# Designing a nanobody against a Prevotella DUF4878 protein

The target is a DUF4878 domain-containing protein from unclassified Prevotella.

Target sequence: MFVMAACSGGNTPGGVAEKAVKCMKDKDYKGYVDLVDITETGEHSEAEMRSELTMLLSEKASKDIEKDGEIESYKILSEEISEDGAHAVVKMQIAYSKGNTDTEEIKLVKTDAGDWMLDMGK

Starting nanobody, numbered sequentially rather than by an antibody scheme: QVQLQESGGGLVQAGGSLRLSCAGSGRTDDIFEMAWFRQAPGKEREFVSSILWYFGKTVYRDSVKGRFTIARDNAANAVYLQMNSLKPEDTAVYYCAAKLLKFFREYWGQGTQVTVSS

Backbone model:
């Protein structure tokens, strides 16, 4: 099921990873946080973690843009799904308007409801 | 890239105090959570305490509540762990960890030894 508010993409590890980067590019930080499997937040409550991520992303966005420029383009380099079918790693190349390019490893987990989401690592 | 450096470990008698520090360098502006973990020989690494960067919310392992305090250094990019009323069971290598906003990448320090003698 897609979040309708801000970001689109398929329900696959690659699709969710692209959606996450698009949310960042579009400055849709609520949409980004909605892609995170917040139910596995470790020691802090789900509500605390959601508020923390949303506010921090919102606050740091302009500093990130000043430093690196806007996200200009991105592409999937690889997608690997674990033997259990429930974890994945997507490598993405992200290019910024000031000329640098990063390679990111994005971890995803398949929830009990069958949705791929960003894996916070617990 | 983030590099974390712990300091402040050492040998102390039971009932004593130590203050651990963890300084971050590199691209630290994306940190949303910093934490302390510890590992004694032959045991699994265990959570000690963490702090969320924006609101400053803290969490503690039950066995250290009231004795340990995690706080940010006002100079930024650093946290400390004030450890009071130390017990021999607190003996471990203490690790600092940071988790980043972008894609939740984790970085770990090398660890600092804390030894509490009876």
């Amino acid at each position: 099921m897609f979040v309708m508010a801000a970001c689109s993409g398929g329900n696959t590890p690659g699709g969710v990873a692209e959606k996450a980067v698009k949310c960042m590019k579009d400055k849709d930080y609520k949409g980004y946080v909605d892609l995170v499997d917040i139910t596995e937040t470790g020691e802090h409550s789900e509500a605390e973690m959601r508020s923390e991520l949303t506010m921090l992303l919102s606050e740091k966005a302009s500093k990130d843009i000043e430093k690196d420029g806007e996200i200009e383009s991105y592409k999937i380099l690889s997608e690997e799904i674990s033997e259990d079918g429930a974890h994945a790693v997507v490598k993405m190349q992200i290019a910024y308007s000031k000329g640098n390019t990063d390679t990111e490893e994005i971890k995803l987990v398949k929830t009990d409801a069958g949705d791929w989401m960003l894996d916070m690592g617990k | 890239q983030v590099q974390l450096q712990e300091s402040g470990g050492g040998l102390v008698q039971a009932g004593g105090s130590l203050r651990l520090s963890c300084a971050g360098s590199g691209r630290t502006d994306d940190i949303f959570e910093m934490a302390w973990f510890r590992q004694a020989p032959g045991k699994e690494r265990e959570f000690v305490s963490s702090i969320l960067w924006y609101f400053g919310k803290t969490v503690y392992r039950d066995s250290v509540k009231g004795r340990f305090t995690i706080a940010r250094d006002n100079a930024a990019n650093a946290v400390y762990l004030q450890m009071n009323s130390l017990k021999p069971e607190d003996t471990a290598v203490y690790y600092c960890a940071a988790k980043l906003l972008k894609f939740f990448r984790e970085y770990w320090g090398q660890g600092t030894q804390v030894t509490v003698s009876s």

All structures and binding outcomes here are computed predictions, with no laboratory measurement behind them.

## 1. F104Y

Q: Binder F104, in CDR3, rests against target V36, L53 and M120. Is the F104Y variant predicted to bind more tightly or more loosely than the starting design?

A: Far more loosely. No reliable pose emerges, so contacts cannot explain the cost of the added hydroxyl. The starting design remains the parent, the best design so far, on which the next mutation is made.

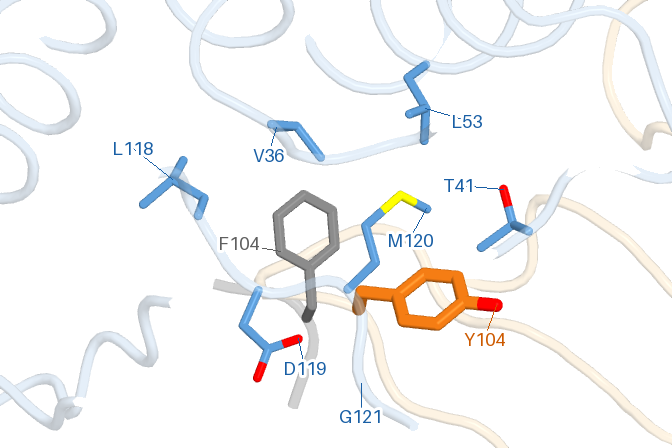
F104Y, with the old side chain in gray, the new one in orange and target residues, including V36, L53 and M120, in blue. Here and below, any dashes link polar atoms that lie close in one sampled model; some don't hold up in repeat predictions, and the text doesn't count them.

## 2. K57H

Q: Binder K57, in CDR2, lies against target E48 and forms a salt bridge with it. Suppose K57H is introduced: what happens to binding?

A: It is predicted to improve, and K57H joins the parent. Histidine still touches E48 but gives up the salt bridge. That charge pair appears dispensable, although the contacts do not explain the gain.

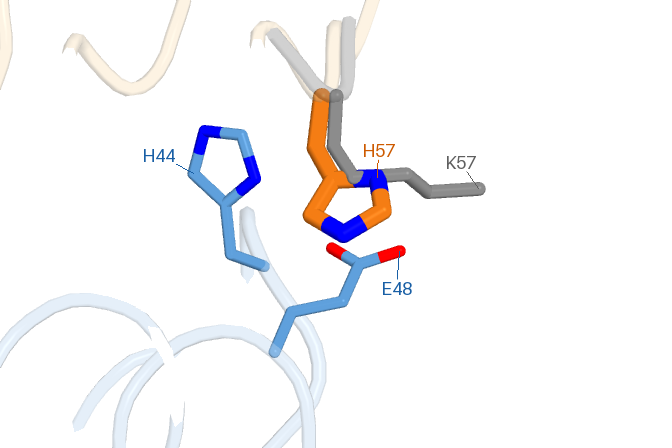
K57H beside target H44 and E48.

## 3. F104Y with H57 present

Q: In the new parent, binder F104 still meets target V36, L53 and M120. True or false: F104Y would outperform this parent.

A: False, it is predicted to underperform by a wide margin. Tyrosine keeps only M120, and binder K99 and K102 lose hydrogen bonds to target M120 and Y32. A hydroxyl on a rigid ring may fit this hydrophobic patch poorly.

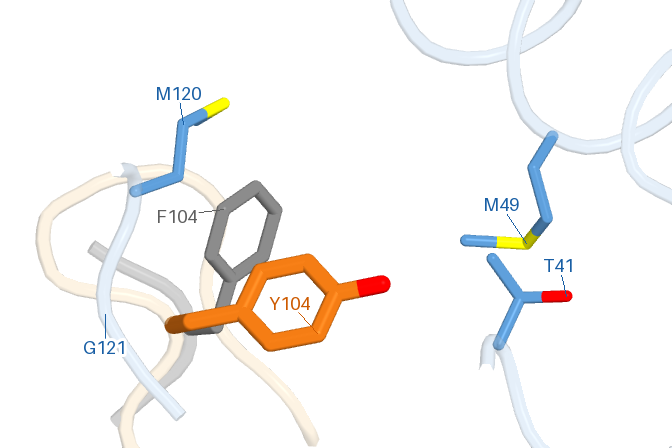
F104Y near target T41, M49 and M120, with the old binder overlaid on the new pose.

## 4. F104I

Q: In brief, what is the expected effect of F104I, which offers target V36, L53 and M120 a branched aliphatic side chain in place of the ring?

A: It is expected to diminish binding greatly. Isoleucine reaches V36 and M120 but misses L53, and the backbone hydrogen bond with target Y32 passes from binder K102 to F103. Hydrophobicity alone seems unable to replace the ring's shape.

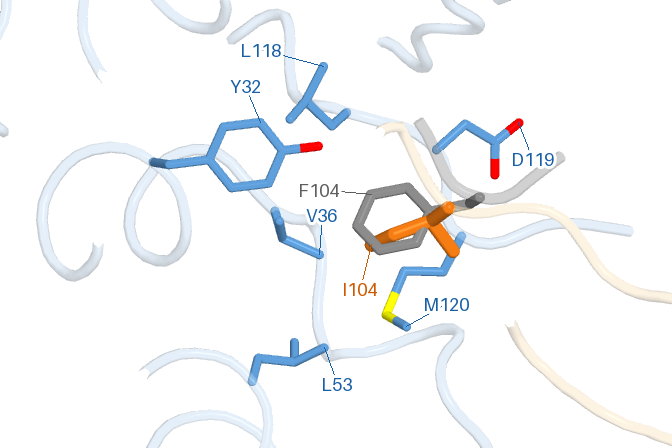
F104I among target Y32, V36, L53 and M120.

## 5. F104W

Q: How would binding shift with F104W, which enlarges the ring facing target V36, L53 and M120?

A: It is predicted to weaken sharply. Tryptophan keeps all three partners, adds target D119 and hydrogen-bonds to the M120 backbone, while binder K102 loses its hydrogen bond to target Y32. These contacts do not account for so large a drop, a warning against judging a residue by how much it touches.

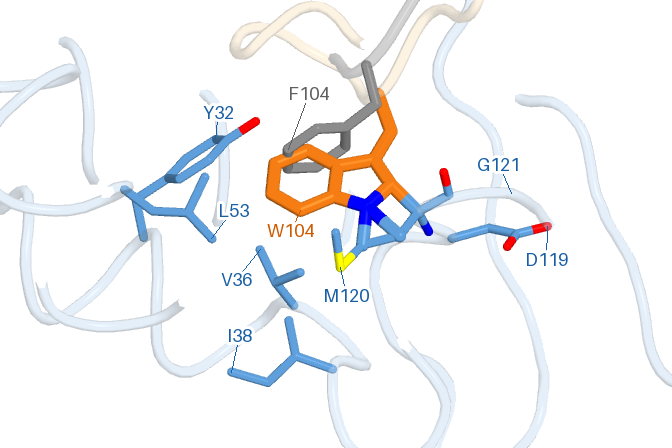
F104W with target V36, L53, D119 and M120.

## 6. F104V

Q: F104V shrinks the side chain that meets target V36, L53 and M120. Relative to the parent, is this variant a tighter or a looser binder?

A: Looser, by prediction. Valine makes no lasting contact, the binder repositions, and its D29 and K99 lose hydrogen bonds to target K60 and M120. Valine is probably too short to anchor this part of the loop.

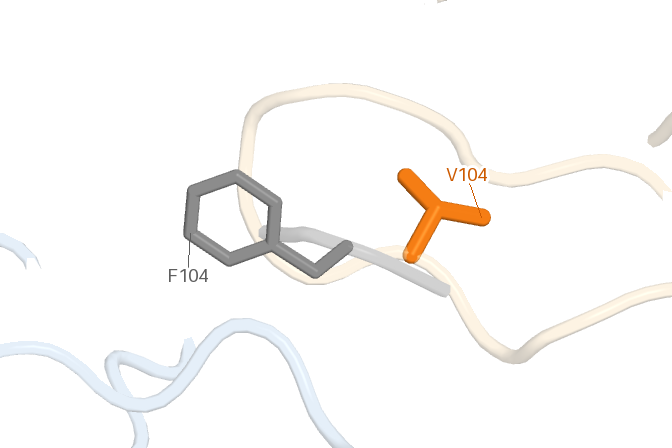
F104V, with the old binder overlaid on the new pose and no target residue near enough to draw.

## 7. F55V

Q: Binder F55, in CDR2, covers target S51, E52 and M55 and has a backbone hydrogen bond to E52. Suppose it becomes valine: what does F55V do to binding?

A: Modelled binding weakens. Valine touches only E52, without the hydrogen bond, and neighboring binder Y54 loses target M55 and E59. A broad ring likely covers this helical surface better and supports its neighbor.

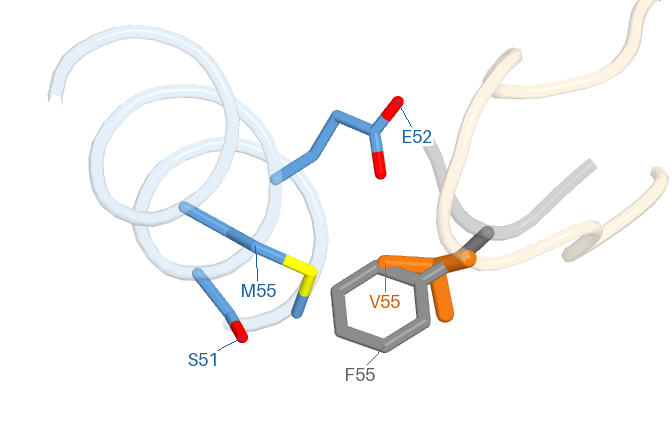
F55V against target S51, E52 and M55.

## 8. F103V

Q: Binder F103, in CDR3, sits on target strand residues I94, E104 and I106. True or false: F103V would bind better than the parent.

A: False, it is predicted to bind worse. The pose changes, valine merely grazes target M120 and G121, and binder F32 loses M120. Holding on to the strands seems to require a large side chain.

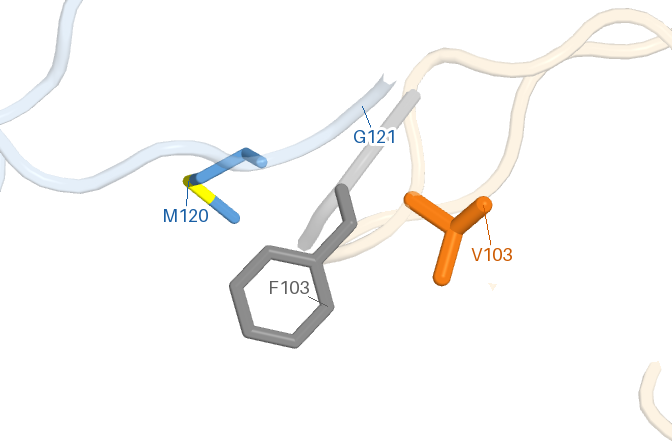
F103V near target M120 and G121, with the old binder overlaid on the new pose.

## 9. F32L

Q: Binder F32, in CDR1, contacts target M49, L53 and M120. What effect should we expect from F32L?

A: Essentially none is expected, so the parent keeps F32. Leucine retains only L53. Elsewhere, the hydrogen bond to target H44 moves from binder S50 to H57, and binder F103 gains one to target Y32, so gains may offset losses.

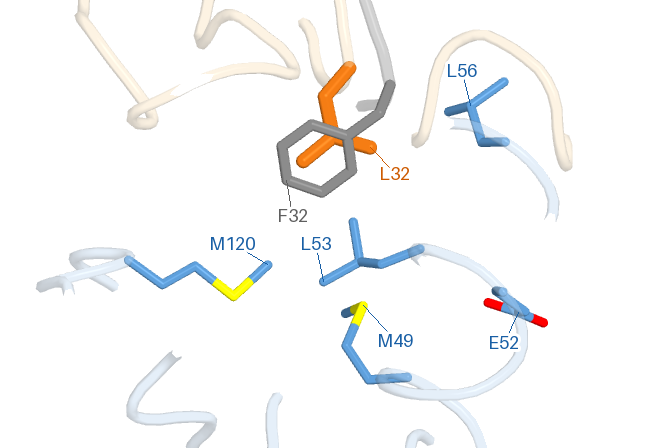
F32L beside target M49, L53 and M120.

## 10. Y54I

Q: Binder Y54, in CDR2, lies along target M55, L56 and E59, with a backbone hydrogen bond to E52. How would binding shift with Y54I?

A: Predicted binding hardly changes, and the mutation is not kept. The binder does move, bringing isoleucine onto target M49, E52 and L53 and binder F55 onto target H44 and M49. This surface apparently accepts more than one hydrophobic arrangement.

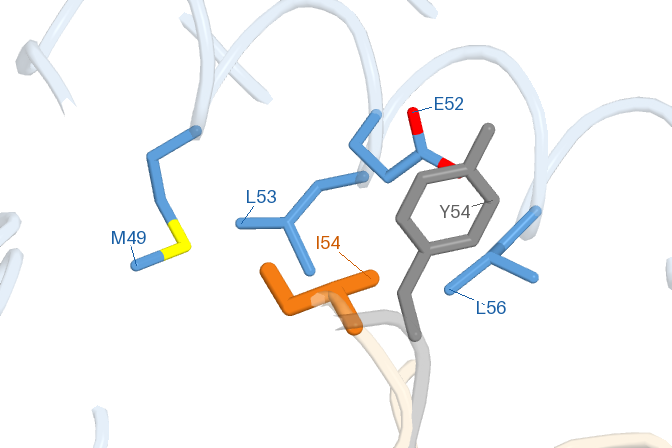
Y54I with target M49, E52, L53 and L56, the old binder overlaid on the new pose.

## 11. S50I

Q: Binder S50, in CDR2, hydrogen-bonds to target H44. Is the S50I variant tighter or looser than the parent?

A: Neither; predicted affinity is about equal, and serine stays. Isoleucine cannot make that bond and only brushes target K122. Binder H57 picks up target H44 and binder F55 reaches target L56, which may compensate.

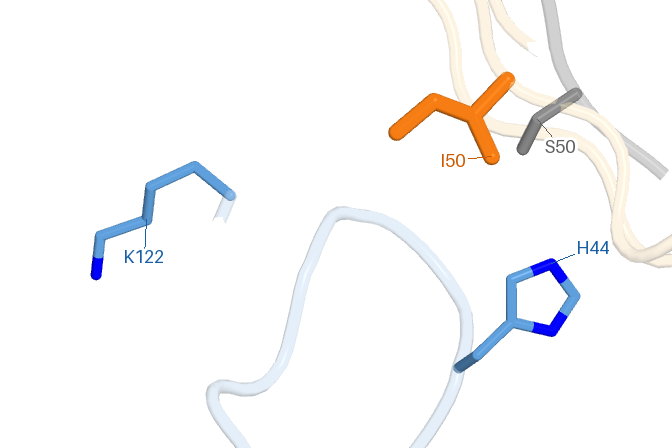
S50I with target H44 and K122.

## 12. E106D

Q: Binder E106, in CDR3, has only a glancing contact with target K122. Suppose E106D shortens it: what happens to binding?

A: Little change is predicted, and the parent stands. Aspartate keeps the negative charge and skims target K107. Neither acid engages the target closely, which probably makes length unimportant here.

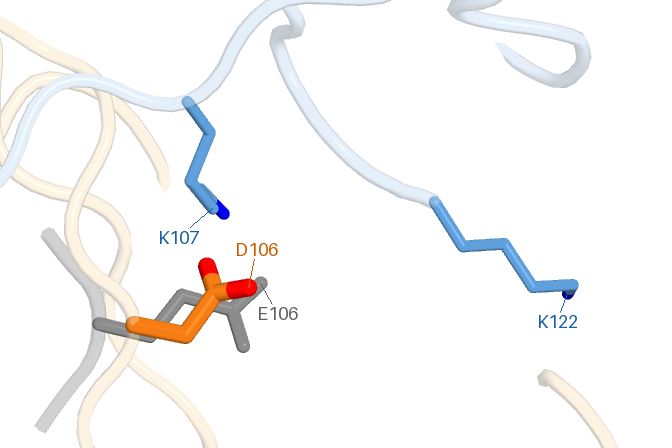
E106D near target K107 and K122.

## 13. R27P

Q: Binder R27, in CDR1, has no consistent target partner in the parent. True or false: R27P would outperform the parent.

A: False, the two are predicted to roughly tie, and arginine remains. Proline finds no partner either. In this pose, the loop seems to tolerate both the lost charge and a stiffer backbone.

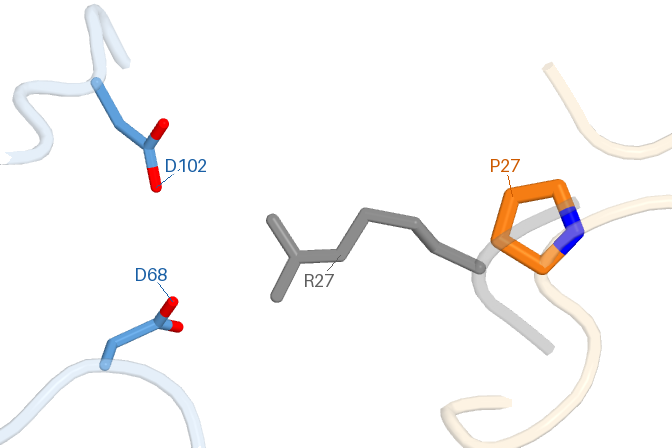
R27P with target D68 and D102.

## 14. F104D

Q: F104D puts a negative charge where the ring meets target V36, L53 and M120. In short, what is the expected effect?

A: It is expected to diminish binding. Aspartate only grazes target M120 and G121, while binder D29 and K99 lose hydrogen bonds to target K60 and M120. The short, charged side chain apparently gives up the hydrophobic patch without finding another hold.

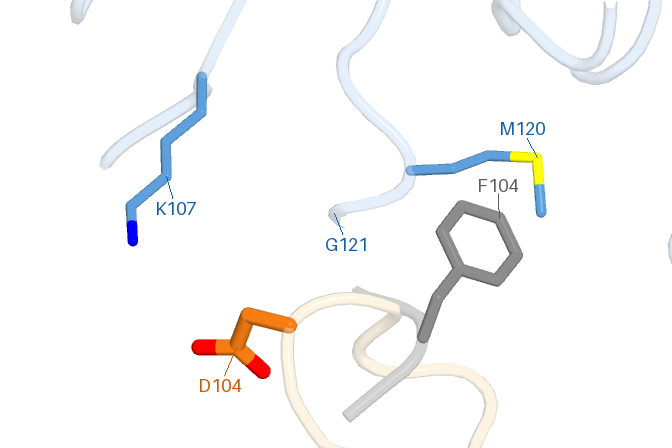
F104D near target K107, M120 and G121, with the old binder overlaid on the new pose.

## 15. F103W

Q: Binder F103 rests on target I94, E104 and I106. How would binding shift if the parent took on F103W?

A: It is predicted to strengthen, and the parent now carries K57H/F103W. Tryptophan keeps E104 and I106 and trades I94 for target A20, V21 and Y32, while binder K102 gains target L57. The larger ring probably bridges strands and helices, consistent with the decline for little valine.

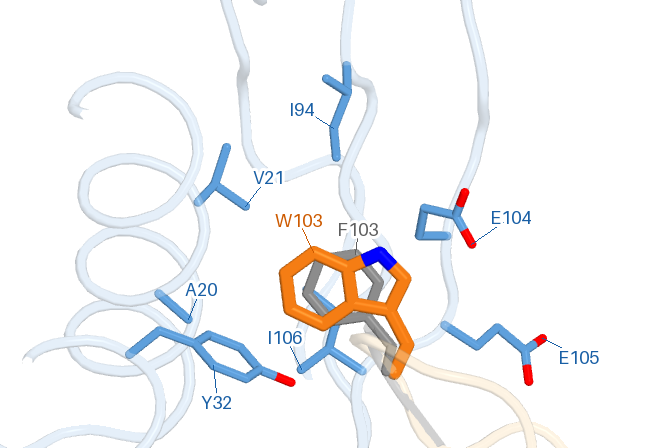
F103W among target A20, V21, Y32, I94, E104 and I106.

## 16. I51G

Q: Binder I51, in CDR2, scarcely reaches target H44. Compared with the new parent, is I51G tighter or looser?

A: Looser, according to the prediction. Glycine has no stable contact, and the binder moves: its F32, F47 and S50 lose target M49, E43 and H44, although its R27 gains salt bridges to target D64 and D68. Isoleucine may matter mainly by supporting the shape of CDR2.

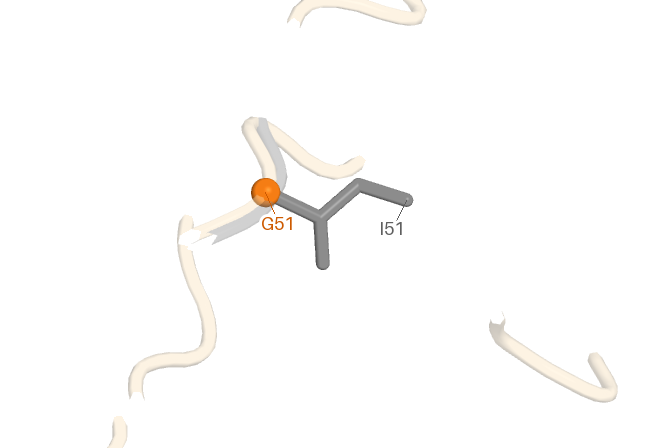
I51G, with the old binder overlaid on the new pose and no target residue within drawing range.

## 17. F104Q

Q: Binder F104, now next to W103, still contacts target V36, L53 and M120. Suppose F104Q is introduced: what happens to binding?

A: It is predicted to improve, making K57H/F103W/F104Q the parent. Glutamine leaves the hydrophobic patch, lies against target K107 and hydrogen-bonds to the backbones of target K107 and D119. The binder settles differently, with its R27 touching target K60 and K67 and forming a salt bridge with D64.

A long, flexible, neutral amide may reach an anchor that the other replacements miss. Only glutamine is tested alongside W103, however, so its benefit may depend on that neighbor.

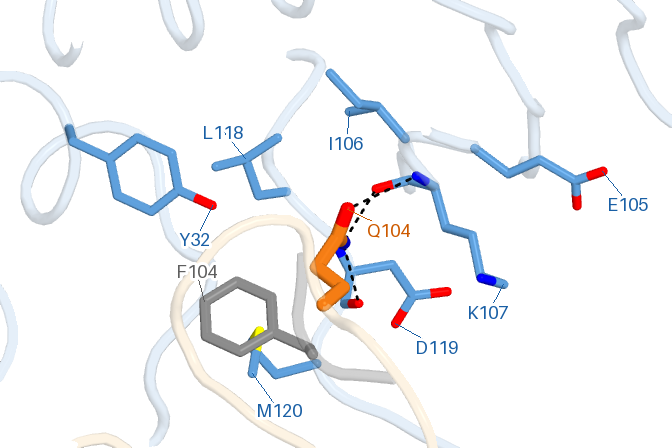
F104Q with target Y32, K107, D119 and M120, the old binder overlaid on the new pose.

## 18. L101T

Q: Binder L101, in CDR3, nestles against target Y32 and L53, with a backbone hydrogen bond to Y32. True or false: L101T would outperform the parent.

A: False, its predicted binding falls far short. The pose changes, threonine meets target L56 and L57 instead, and binder R27 loses its salt bridge to target D64. Smaller and more polar, threonine probably cannot fill leucine's space by Y32 and L53.

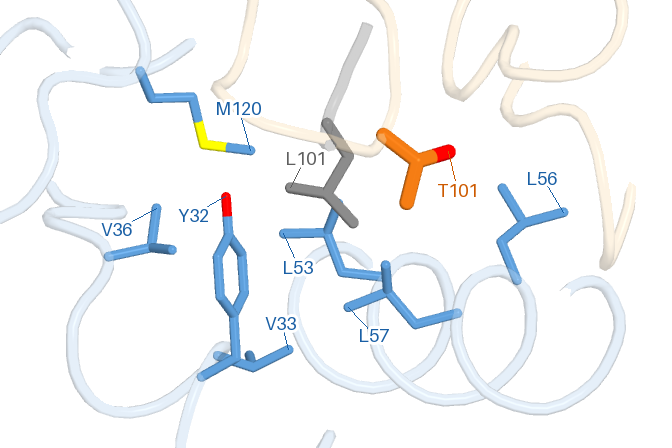
L101T near target Y32, L53, L56 and L57, with the old binder overlaid or compared in close-up.

## 19. L100F

Q: Binder L100, in CDR3, only skims target K60 and M120. Briefly, what is the expected effect of L100F?

A: No appreciable effect is expected, and leucine stays. Phenylalanine just brushes M120, while binder R27 exchanges target K60 and K67 for K63 and binder D30 loses its salt bridge to K60. The extra bulk seems to find little to pack against.

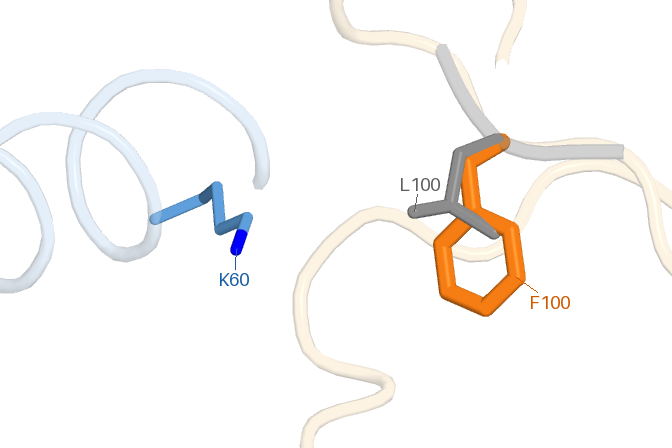
L100F beside target K60.

## The final design and what the target favors

The best design overall is K57H/F103W/F104Q, which has a confidently modelled interface and is predicted to bind far better than the start.

Final sequence: QVQLQESGGGLVQAGGSLRLSCAGSGRTDDIFEMAWFRQAPGKEREFVSSILWYFGHTVYRDSVKGRFTIARDNAANAVYLQMNSLKPEDTAVYYCAAKLLKWQREYWGQGTQVTVSS

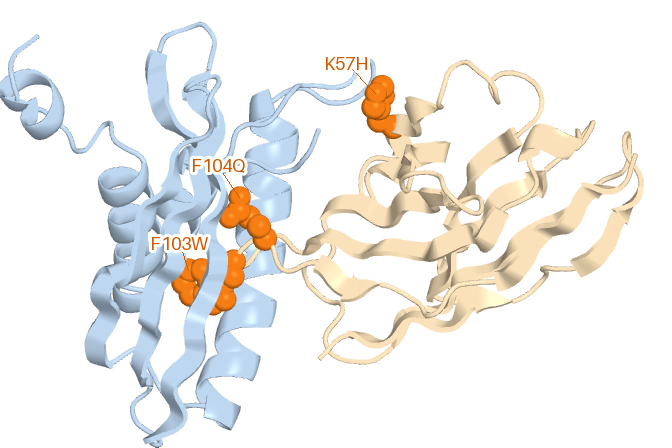
The whole final complex, with the target in pale blue, the binder in pale orange and the side chains that differ from the start as orange spheres.

The predictions favor an interface anchored by CDR3. Binder position 103 does best with a large aromatic: tryptophan ends up against target V21, M24, Y32, I71, I94 and E104. Position 101 favors hydrophobic leucine against target Y32 and L53. Position 104 has two favored options, phenylalanine on the hydrophobic patch or, better when W103 is present, glutamine bonding to the backbones of target K107 and D119.

In CDR2, the predictions favor a ring at binder position 55, which finally covers target H44, M49, E52 and L53, and histidine over lysine at 57. Position 32 in CDR1 accepts phenylalanine or leucine in the earlier pose. Salt bridges complete the final model: binder R27 and K102 with target D64, binder D29 and D30 with target K63 and K60, and binder R105 with target D102 and E104. No variant isolates their contributions in that pose.

The predictions disfavor valine at binder positions 55 and 103, threonine at 101 and glycine at 51, even though I51 hardly meets the target. At 104, at least alongside F103, they argue against valine and aspartate, and strongly against tyrosine, isoleucine and tryptophan.